The target is a bacterial DUF2442 domain-containing protein.

Target sequence: MESVIQVLPKDNYKLELWFDTGEHRLFDMSPYLNKGVFIKLKDRALFDQAYVGLGTVCWPGELDVAPETLYDRSTALG

Starting antibody Fv, with heavy chain (HC) and light chain (LC) each numbered sequentially: VH: QVQLKESGPGLVAPSQSLSITCTVSGLSPTLYVDNWVRQPPGKGLEWLGMIFLDGVEIYNSTLKSRLSISKDNSKSQIFLKMNSLQTIDDARYYCVRLRMKLRAFDYWGQGTLVTVSA VL: QAVVTQESALTTSPGETVTLTCRSSTGAVAGLDNANWVQEKPDHLFTGLIGAASNRVPGVPARFSGSLIGDKAALTITGAQTEDEAIYFCALSINNLWVFGGGTKLTVL

Co-folded model of the target and the binder:
Amino acid sequence: MESVIQVLPKDNYKLELWFDTGEHRLFDMSPYLNKGVFIKLKDRALFDQAYVGLGTVCWPGELDVAPETLYDRSTALG
Amino acid sequence: QVQLKESGPGLVAPSQSLSITCTVSGLSPTLYVDNWVRQPPGKGLEWLGMIFLDGVEIYNSTLKSRLSISKDNSKSQIFLKMNSLQTIDDARYYCVRLRMKLRAFDYWGQGTLVTVSA
Amino acid sequence: QAVVTQESALTTSPGETVTLTCRSSTGAVAGLDNANWVQEKPDHLFTGLIGAASNRVPGVPARFSGSLIGDKAALTITGAQTEDEAIYFCALSINNLWVFGGGTKLTVL
Repeated sequence: MESVIQVLPKDNYKLELWFDTGEHRLFDMSPYLNKGVFIKLKDRALFDQAYVGLGTVCWPGELDVAPETLYDRSTALG
Repeated sequence: QVQLKESGPGLVAPSQSLSITCTVSGLSPTLYVDNWVRQPPGKGLEWLGMIFLDGVEIYNSTLKSRLSISKDNSKSQIFLKMNSLQTIDDARYYCVRLRMKLRAFDYWGQGTLVTVSA
Repeated sequence: QAVVTQESALTTSPGETVTLTCRSSTGAVAGLDNANWVQEKPDHLFTGLIGAASNRVPGVPARFSGSLIGDKAALTITGAQTEDEAIYFCALSINNLWVFGGGTKLTVL
């Protein structure tokens, strides 16, 4: 399973991700912002608090994305 | 097996620039992120920044205006440049590898001492 | 700015179990499971011990273990040895940037 080792929140609810595979990828969070607890992430201040936890992306308030979703639905950068 | 060795100027005049080269030797069986860390005399460690395999750099937020990290993969070298040095920048400077699978700072160079003096 | 807080000094004896702790000054837990532990011995000999809070670097003795306890990362030495006398630094990921603590001087008497 590919684990996230670094995250950088970007404009338009995108996340730059670095995986422990050496891959650098871009993930678009916007399709998920109308789903349940993820609605809170429309707040840019909260979205910008993205951090790496347990090999995936987390936010304060026990929000996280499955690591498989991050890897499988992101696109390669570089 | 993997060894990191820093090479720097030793003495730097105030307001001048610092350039340090980290040369990596030996075979690494794993993926890593290269980091720079410094230790002022008698003090703890301060992380300066890192550079990923694809060349993307991330810096200490308070120092980033004065720092530049780069690399030459063909020579197994990582470079640190710091501008506008003052005596507060006196330190031993280290290159350090973060092993991706462990997220661990496992390989450290011996460090190179930099003194800012007229 | 958040700083990383560690005990300044601890004393133990050979064979004892000792635990060093590490936390953000704000008490934040975000990113705590990235915690690193590093050993410094004379003269400026640094060795990585633990990454990702609990991942032991290959070659590090099994007596070293890492864990999370509340808002703290912990390094436990089970059965301390005289050669474990050293300075131990932790590093935490705060706002996706690395911040080192001030180090704990461990004395083994």

Every structure and change in binding described here is a computed prediction, not a measurement.

## Step 1: HC L31V

HC Leu31, in CDR-H1, rests against target Thr21. Does the L31V variant hold on to the target more tightly?

Seemingly not; its predicted grip loosens sharply, and the starting design stays as the parent sequence. No reliable pose emerges, so contacts cannot explain why such a modest trim costs so much here.

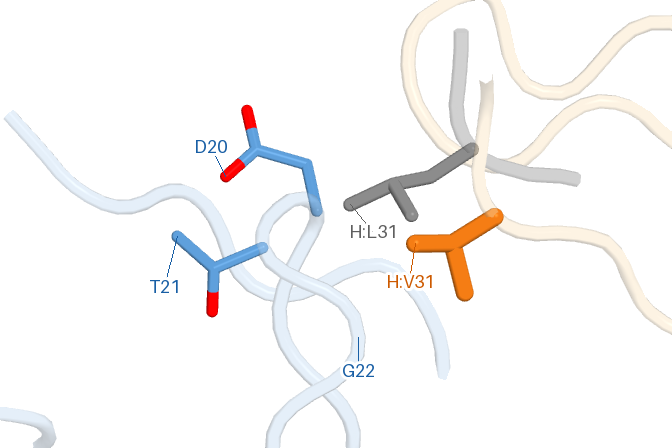
HC L31V near target Asp20, Thr21 and Gly22, with the old side chain gray, the new one orange and target residues blue. In every panel, a dashed line is a polar contact in that particular model; some don't hold up in repeat predictions, and the text doesn't count them.

## Step 2: HC F52Y

The ring of HC Phe52, in CDR-H2, lies against target Gln6 and Trp18. Is the F52Y variant a stronger binder than the parent sequence?

No, it is predicted to be far weaker, and the edit is dropped. The binder cannot be placed with confidence. Tyrosine adds only a hydroxyl, which may lack room or a hydrogen-bond partner here.

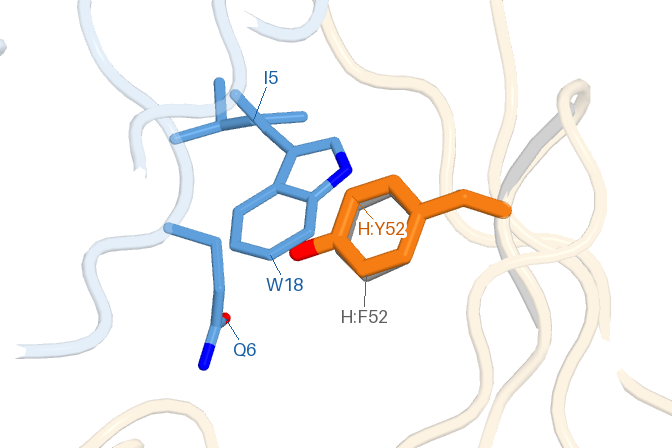
HC F52Y, laid onto the parent's pose, with target Ile5, Gln6 and Trp18.

## Step 3: HC M50P

HC Met50, also in CDR-H2, contacts target Gln6. Is M50P a gain or a loss for binding?

Seemingly a large loss in predicted binding, so methionine stays. The variant has no dependable pose. Proline restricts the backbone and removes its amide hydrogen, so it may distort the base of the loop.

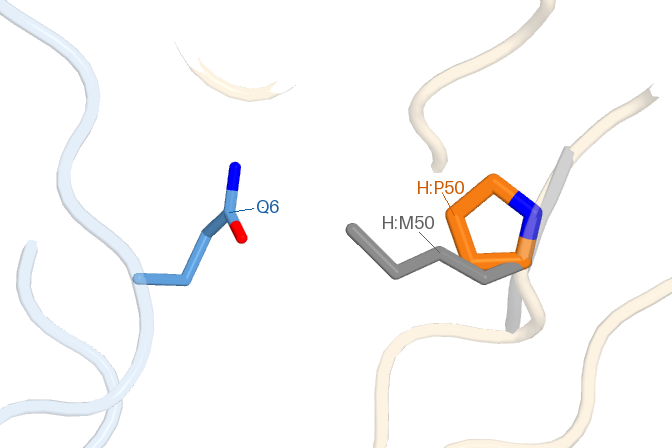
HC M50P, laid onto the parent's pose, beside target Gln6.

## Step 4: HC F52L, HC V56L and LC G31R

HC Phe52 contacts target Gln6 and Trp18, HC Val56 shares that tryptophan, and LC Gly31 grazes target Tyr51 and Val52. With F52L, V56L and G31R together, would the binder hold on more firmly?

No, much less firmly in the prediction, and none is kept. No trustworthy pose results. Losing the aromatic ring or crowding in an arginine could each hurt, but their effects cannot be separated.

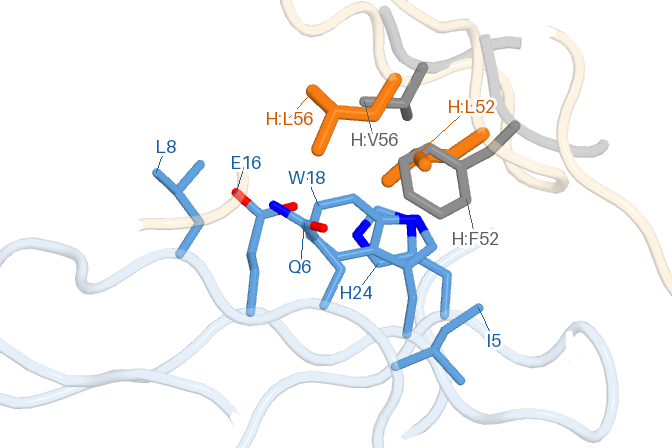
HC F52L and V56L, laid onto the parent's pose, near target Gln6, Trp18 and His24.

## Step 5: HC L31V, V56T and D106A

HC Leu31 touches target Thr21 and HC Val56 touches target Trp18, while HC Asp106, in CDR-H3, has no lasting target contact. Will the target be bound less tightly after L31V, V56T and D106A?

No, it is predicted to be bound more tightly, and all three edits enter the parent sequence. HC Val31 still meets target Thr21, HC Thr56 now reaches target His24 as well as Trp18, and HC Ala106 remains unengaged. Threonine keeps valine's branched shape and adds a hydroxyl, which may suit a histidine neighbour, though no single edit can take the credit. L31V fares badly alone in step 1, so its effect appears to depend on context.

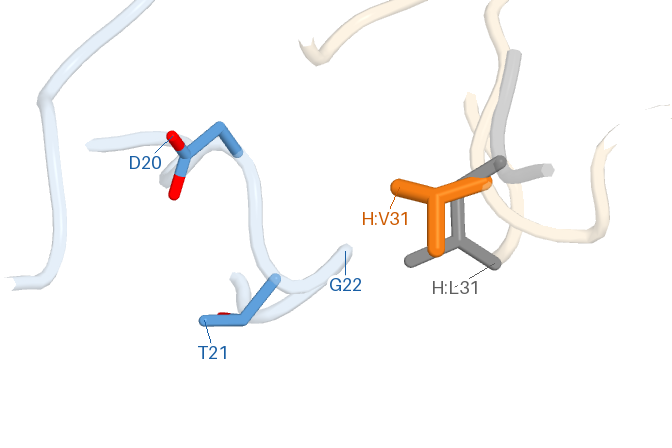
HC L31V beside target Asp20, Thr21 and Gly22.

## Step 6: HC F52R

In the updated parent sequence, HC Phe52 still sits against target Gln6 and Trp18. Does the F52R variant grip the target more tightly?

Seemingly not; the modelled grip is far looser, and phenylalanine stays. The pose is uncertain, but a flexible, charged side chain is probably a poor substitute for a nonpolar ring on this patch.

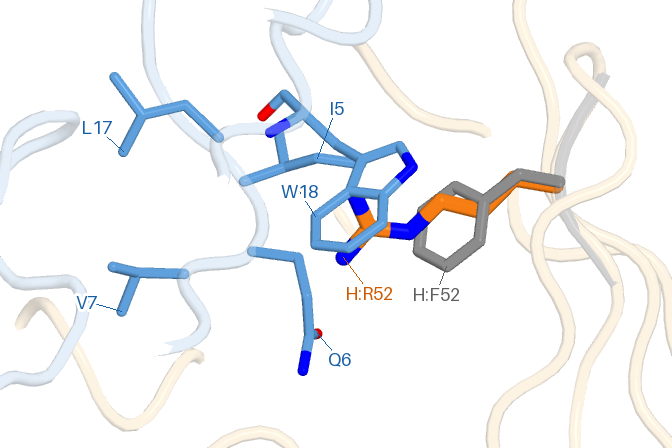
HC F52R, laid onto the parent's pose, near target Ile5, Gln6 and Trp18.

## Step 7: HC F52M, L53F and T56K

Within CDR-H2, Phe52 contacts target Gln6 and Trp18, Leu53 brushes target Gly22, and Thr56 meets target Trp18 and His24. Do F52M, L53F and T56K make a stronger binder than the parent sequence?

No, a far weaker one by prediction, and all are discarded. HC Met52 keeps both partners, HC Phe53 settles against target Gly22, and HC Asp54 gains a hydrogen bond to target Trp18. However, HC Lys56 retains only target Trp18, and HC Val31 loses target Thr21. The new contacts may fit less well than those they replace.

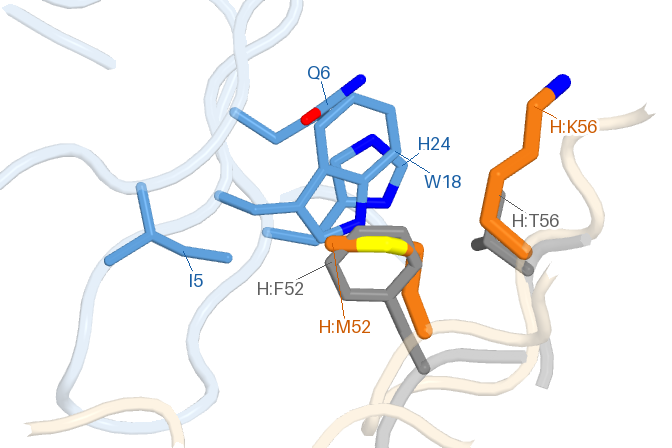
HC F52M and T56K with target Ile5, Gln6, Trp18 and His24.

## Step 8: HC M100V

HC Met100, in CDR-H3, lies across target Ile5, Asp20 and Gly22. Would you call M100V a gain or a loss for binding?

It is a predicted gain, and it joins the parent sequence. HC Val100 keeps target Ile5 and Asp20 but gives up Gly22, and HC Lys101 stops packing against target Asp20. Since contacts are only lost, they do not explain the gain. Perhaps compact valine fits more easily and has less flexibility to give up on binding.

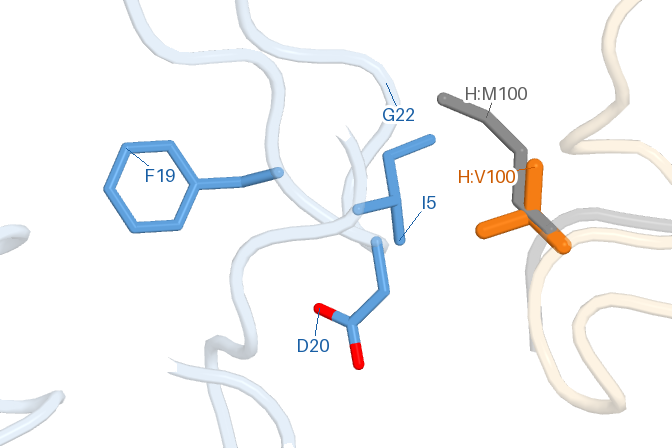
HC M100V with target Ile5, Phe19, Asp20 and Gly22.

## Step 9: LC S93K

LC Ser93, in CDR-L3, makes no persistent contact with the target. With S93K, would the binder hold on more firmly?

No, the computed hold is much less firm, so serine stays. No convincing pose is found. A long, charged lysine may crowd the interface or neighbouring loops where a small serine fits.

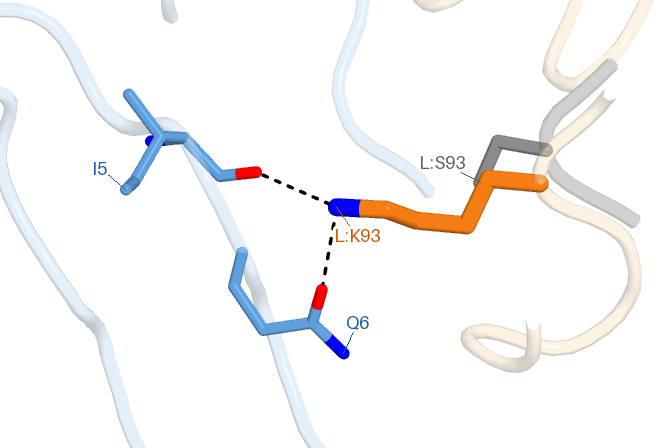
LC S93K near target Ile5 and Gln6.

## Step 10: LC V29A

LC Val29, in CDR-L1, also lacks a regular partner on the target. Will the target be bound less tightly after V29A?

Yes, less tightly according to the prediction, and the edit is dropped. LC Ala29 does not engage the target either, so any effect is probably indirect. Valine's extra bulk may support the shape of the loop.

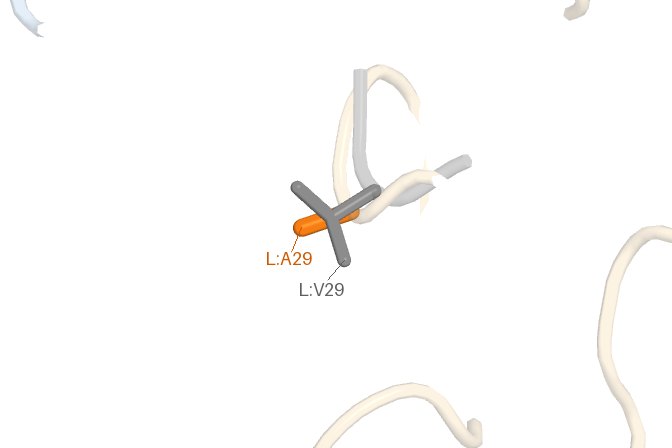
LC V29A, with no target residue close enough to be drawn.

## Step 11: HC L53H, HC I58L and LC D33S

HC Leu53 skims target Gly22, and HC Ile58 contacts target Gln6. LC Asp33 rests on target Gly53 and hydrogen-bonds to the backbone of target Leu54. Does the variant with L53H, I58L and D33S hold on more tightly?

Seemingly not; its predicted grip loosens, and the parent sequence stands. Both HC positions keep their contacts, while LC Ser33 loses the hydrogen bond and only grazes target Val52 and Gly53. That lost bond is a plausible cause, although D33S is not tested alone.

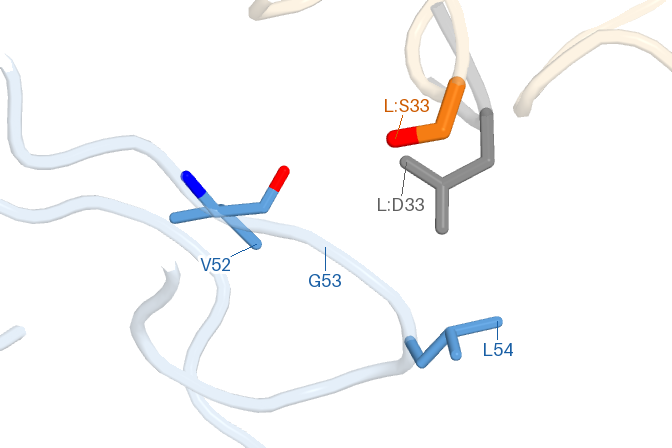
LC D33S with target Val52, Gly53 and Leu54.

## Step 12: LC G31D

LC Gly31, in CDR-L1, makes only glancing contact with target Tyr51 and Val52. Is the G31D variant a stronger binder than the parent sequence?

No, it is modelled as far weaker and is set aside. The binder adopts a different pose, with LC Asp31 hydrogen-bonded to target Thr69. The original arrangement may depend on glycine's small size or backbone freedom.

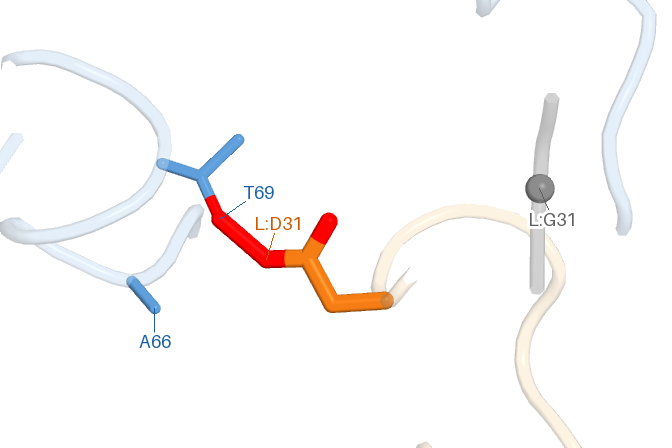
LC G31D, with the parent laid onto the new pose, near target Ala66 and Thr69.

## Step 13: HC V100L

HC Val100 sits against target Ile5 and Asp20. Does V100L amount to a gain or a loss for binding?

A loss, by prediction, so valine stays. HC Leu100 touches the same residues, and HC Lys101 again packs against target Asp20. With valine outperforming both leucine and methionine, the site seems to prefer a short side chain that branches near the backbone.

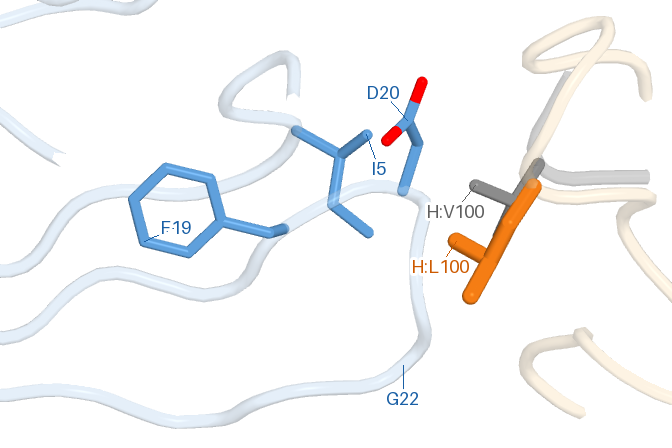
HC V100L with target Ile5, Phe19, Asp20 and Gly22.

## Step 14: HC V31L

HC Val31 contacts target Thr21. If V31L restored the starting residue, would the binder hold on more firmly?

No, the predicted hold is about as firm as before, and the parent sequence keeps valine. HC Leu31 makes the same contact, so either side chain seems adequate in this background. This suggests that the gain in step 5 owes more to the other two edits.

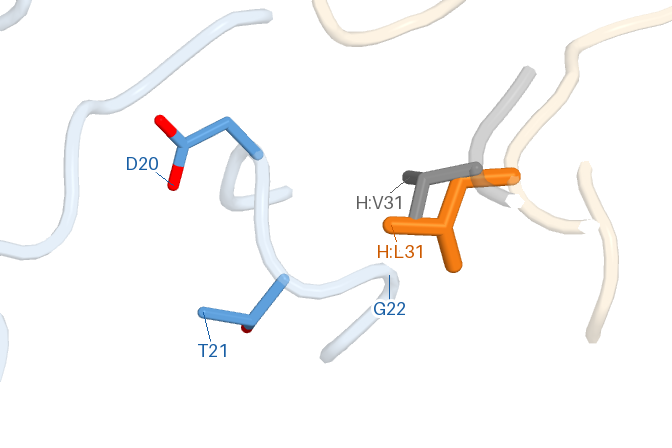
HC V31L beside target Asp20, Thr21 and Gly22.

## Step 15: LC A30D

LC Ala30, in CDR-L1, nestles against target Tyr51. Will the target be bound less tightly after A30D?

Yes, far less tightly in the model, and alanine stays. The pose changes, and LC Asp30 forms a salt bridge with target Arg73. A carboxylate probably suits the tyrosine contact less well than a methyl group does. As in step 12, a new polar bond in another pose need not mean an improvement.

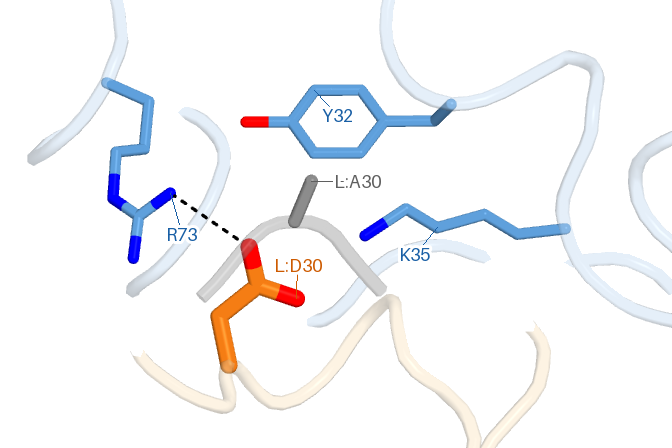
LC A30D, with the parent laid onto the new pose, near target Tyr32, Lys35 and Arg73.

## Step 16: LC N96Y

LC Asn96, in CDR-L3, hydrogen-bonds through its backbone to target Gln6. It also bonds to the backbones of target Val7 and Ala50 and leans on that valine. Does the N96Y variant hold the target more tightly?

Seemingly not; its computed grip slackens greatly, and the edit is rejected. No reliable pose remains. A bulky tyrosine is unlikely to reproduce the close hydrogen bonding of asparagine's small amide.

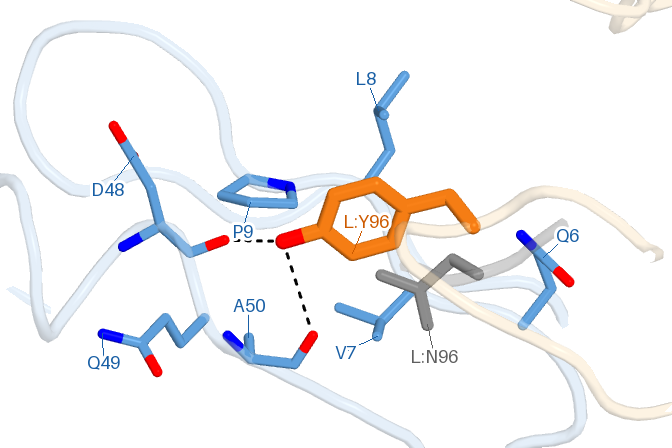
LC N96Y near target Gln6, Val7 and Ala50.

## Step 17: HC F52R, HC R103M and LC G31R

HC Phe52 contacts target Gln6 and Trp18, HC Arg103 lies against target Ile5, and LC Gly31 brushes target Tyr51 and Val52. Do F52R, R103M and G31R give a stronger binder than the parent sequence?

No, predicted binding is far weaker, and none is retained. The binder's placement is uncertain. F52R is damaging by itself in step 6 and could account for this result, so little can be concluded about R103M.

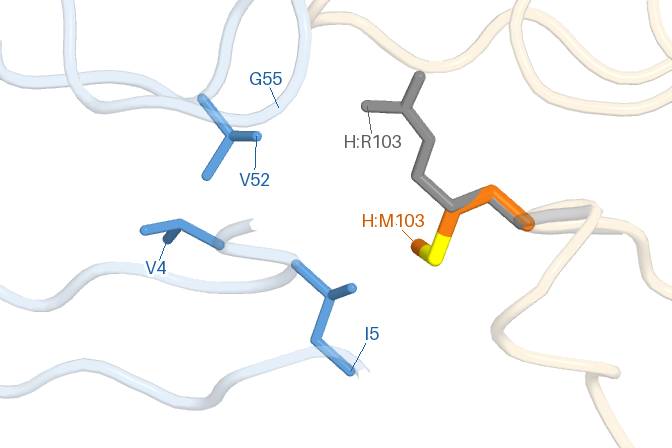
HC R103M, laid onto the parent's pose, with target Val4, Ile5, Val52 and Gly55.

## Step 18: HC R99H

HC Arg99, in CDR-H3, has no sustained contact with the target. Is R99H a gain or a loss for binding, in your view?

Seemingly a gain in predicted binding, and the edit is kept. HC His99 has no steady partner on the target either, but HC Thr56 gains a hydrogen bond to target His24. Replacing the long, charged arginine may let the loops settle differently, though the link is unclear.

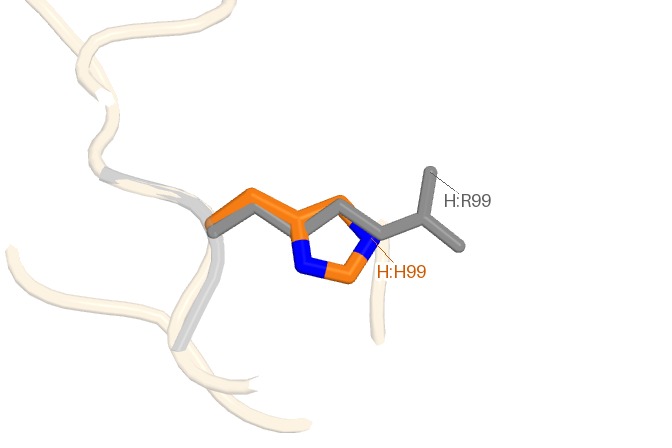
HC R99H, with no target residue near enough to be shown.

## The resulting design

The best design carries HC L31V, V56T, R99H, M100V and D106A, with the LC unchanged. It has a confidently modelled interface and is predicted to bind far better than the starting design.

Final sequence: VH: QVQLKESGPGLVAPSQSLSITCTVSGLSPTVYVDNWVRQPPGKGLEWLGMIFLDGTEIYNSTLKSRLSISKDNSKSQIFLKMNSLQTIDDARYYCVRLHVKLRAFAYWGQGTLVTVSA VL: QAVVTQESALTTSPGETVTLTCRSSTGAVAGLDNANWVQEKPDHLFTGLIGAASNRVPGVPARFSGSLIGDKAALTITGAQTEDEAIYFCALSINNLWVFGGGTKLTVL

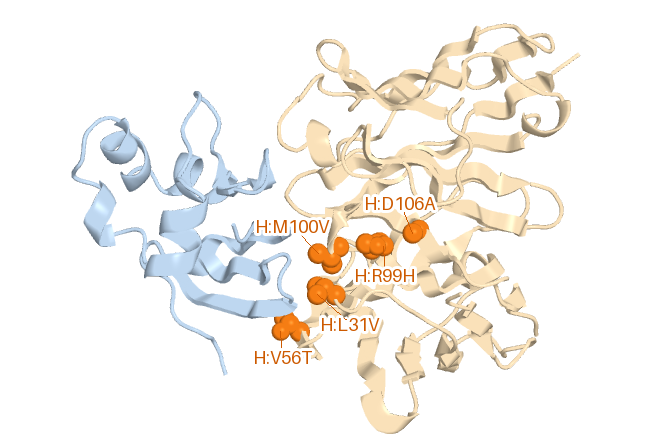
The whole final complex, with the target pale blue, the binder pale orange and side chains that differ from the start as orange spheres.

## What this target wants from a binder

Around target Gln6 and Trp18, the predictions favor nonpolar packing from HC Met50, Phe52 and Ile58, and every variant that replaces the phenylalanine fares far worse. Target His24 takes hydrogen bonds from the short polar side chains of HC Asp54 and Thr56. In CDR-H3, compact Val100 is favored against target Ile5 and Asp20, alongside a salt bridge from HC Lys101 to that aspartate and a hydrogen bond from HC Arg103 to that isoleucine's backbone. Histidine is preferred to arginine at HC 99, and in the improved background HC 31 accepts valine or leucine against target Thr21.

On the LC, the predictions favor keeping Ala30 and Gly31 small beside target Tyr51, and keeping LC Asp33, Asn34 and Asn96 for their hydrogen bonds to the target's backbone. They argue against proline at HC 50, longer side chains at HC 100, charge at LC 30, 31 or 93, a bulky ring at LC 96, and trimming LC Val29.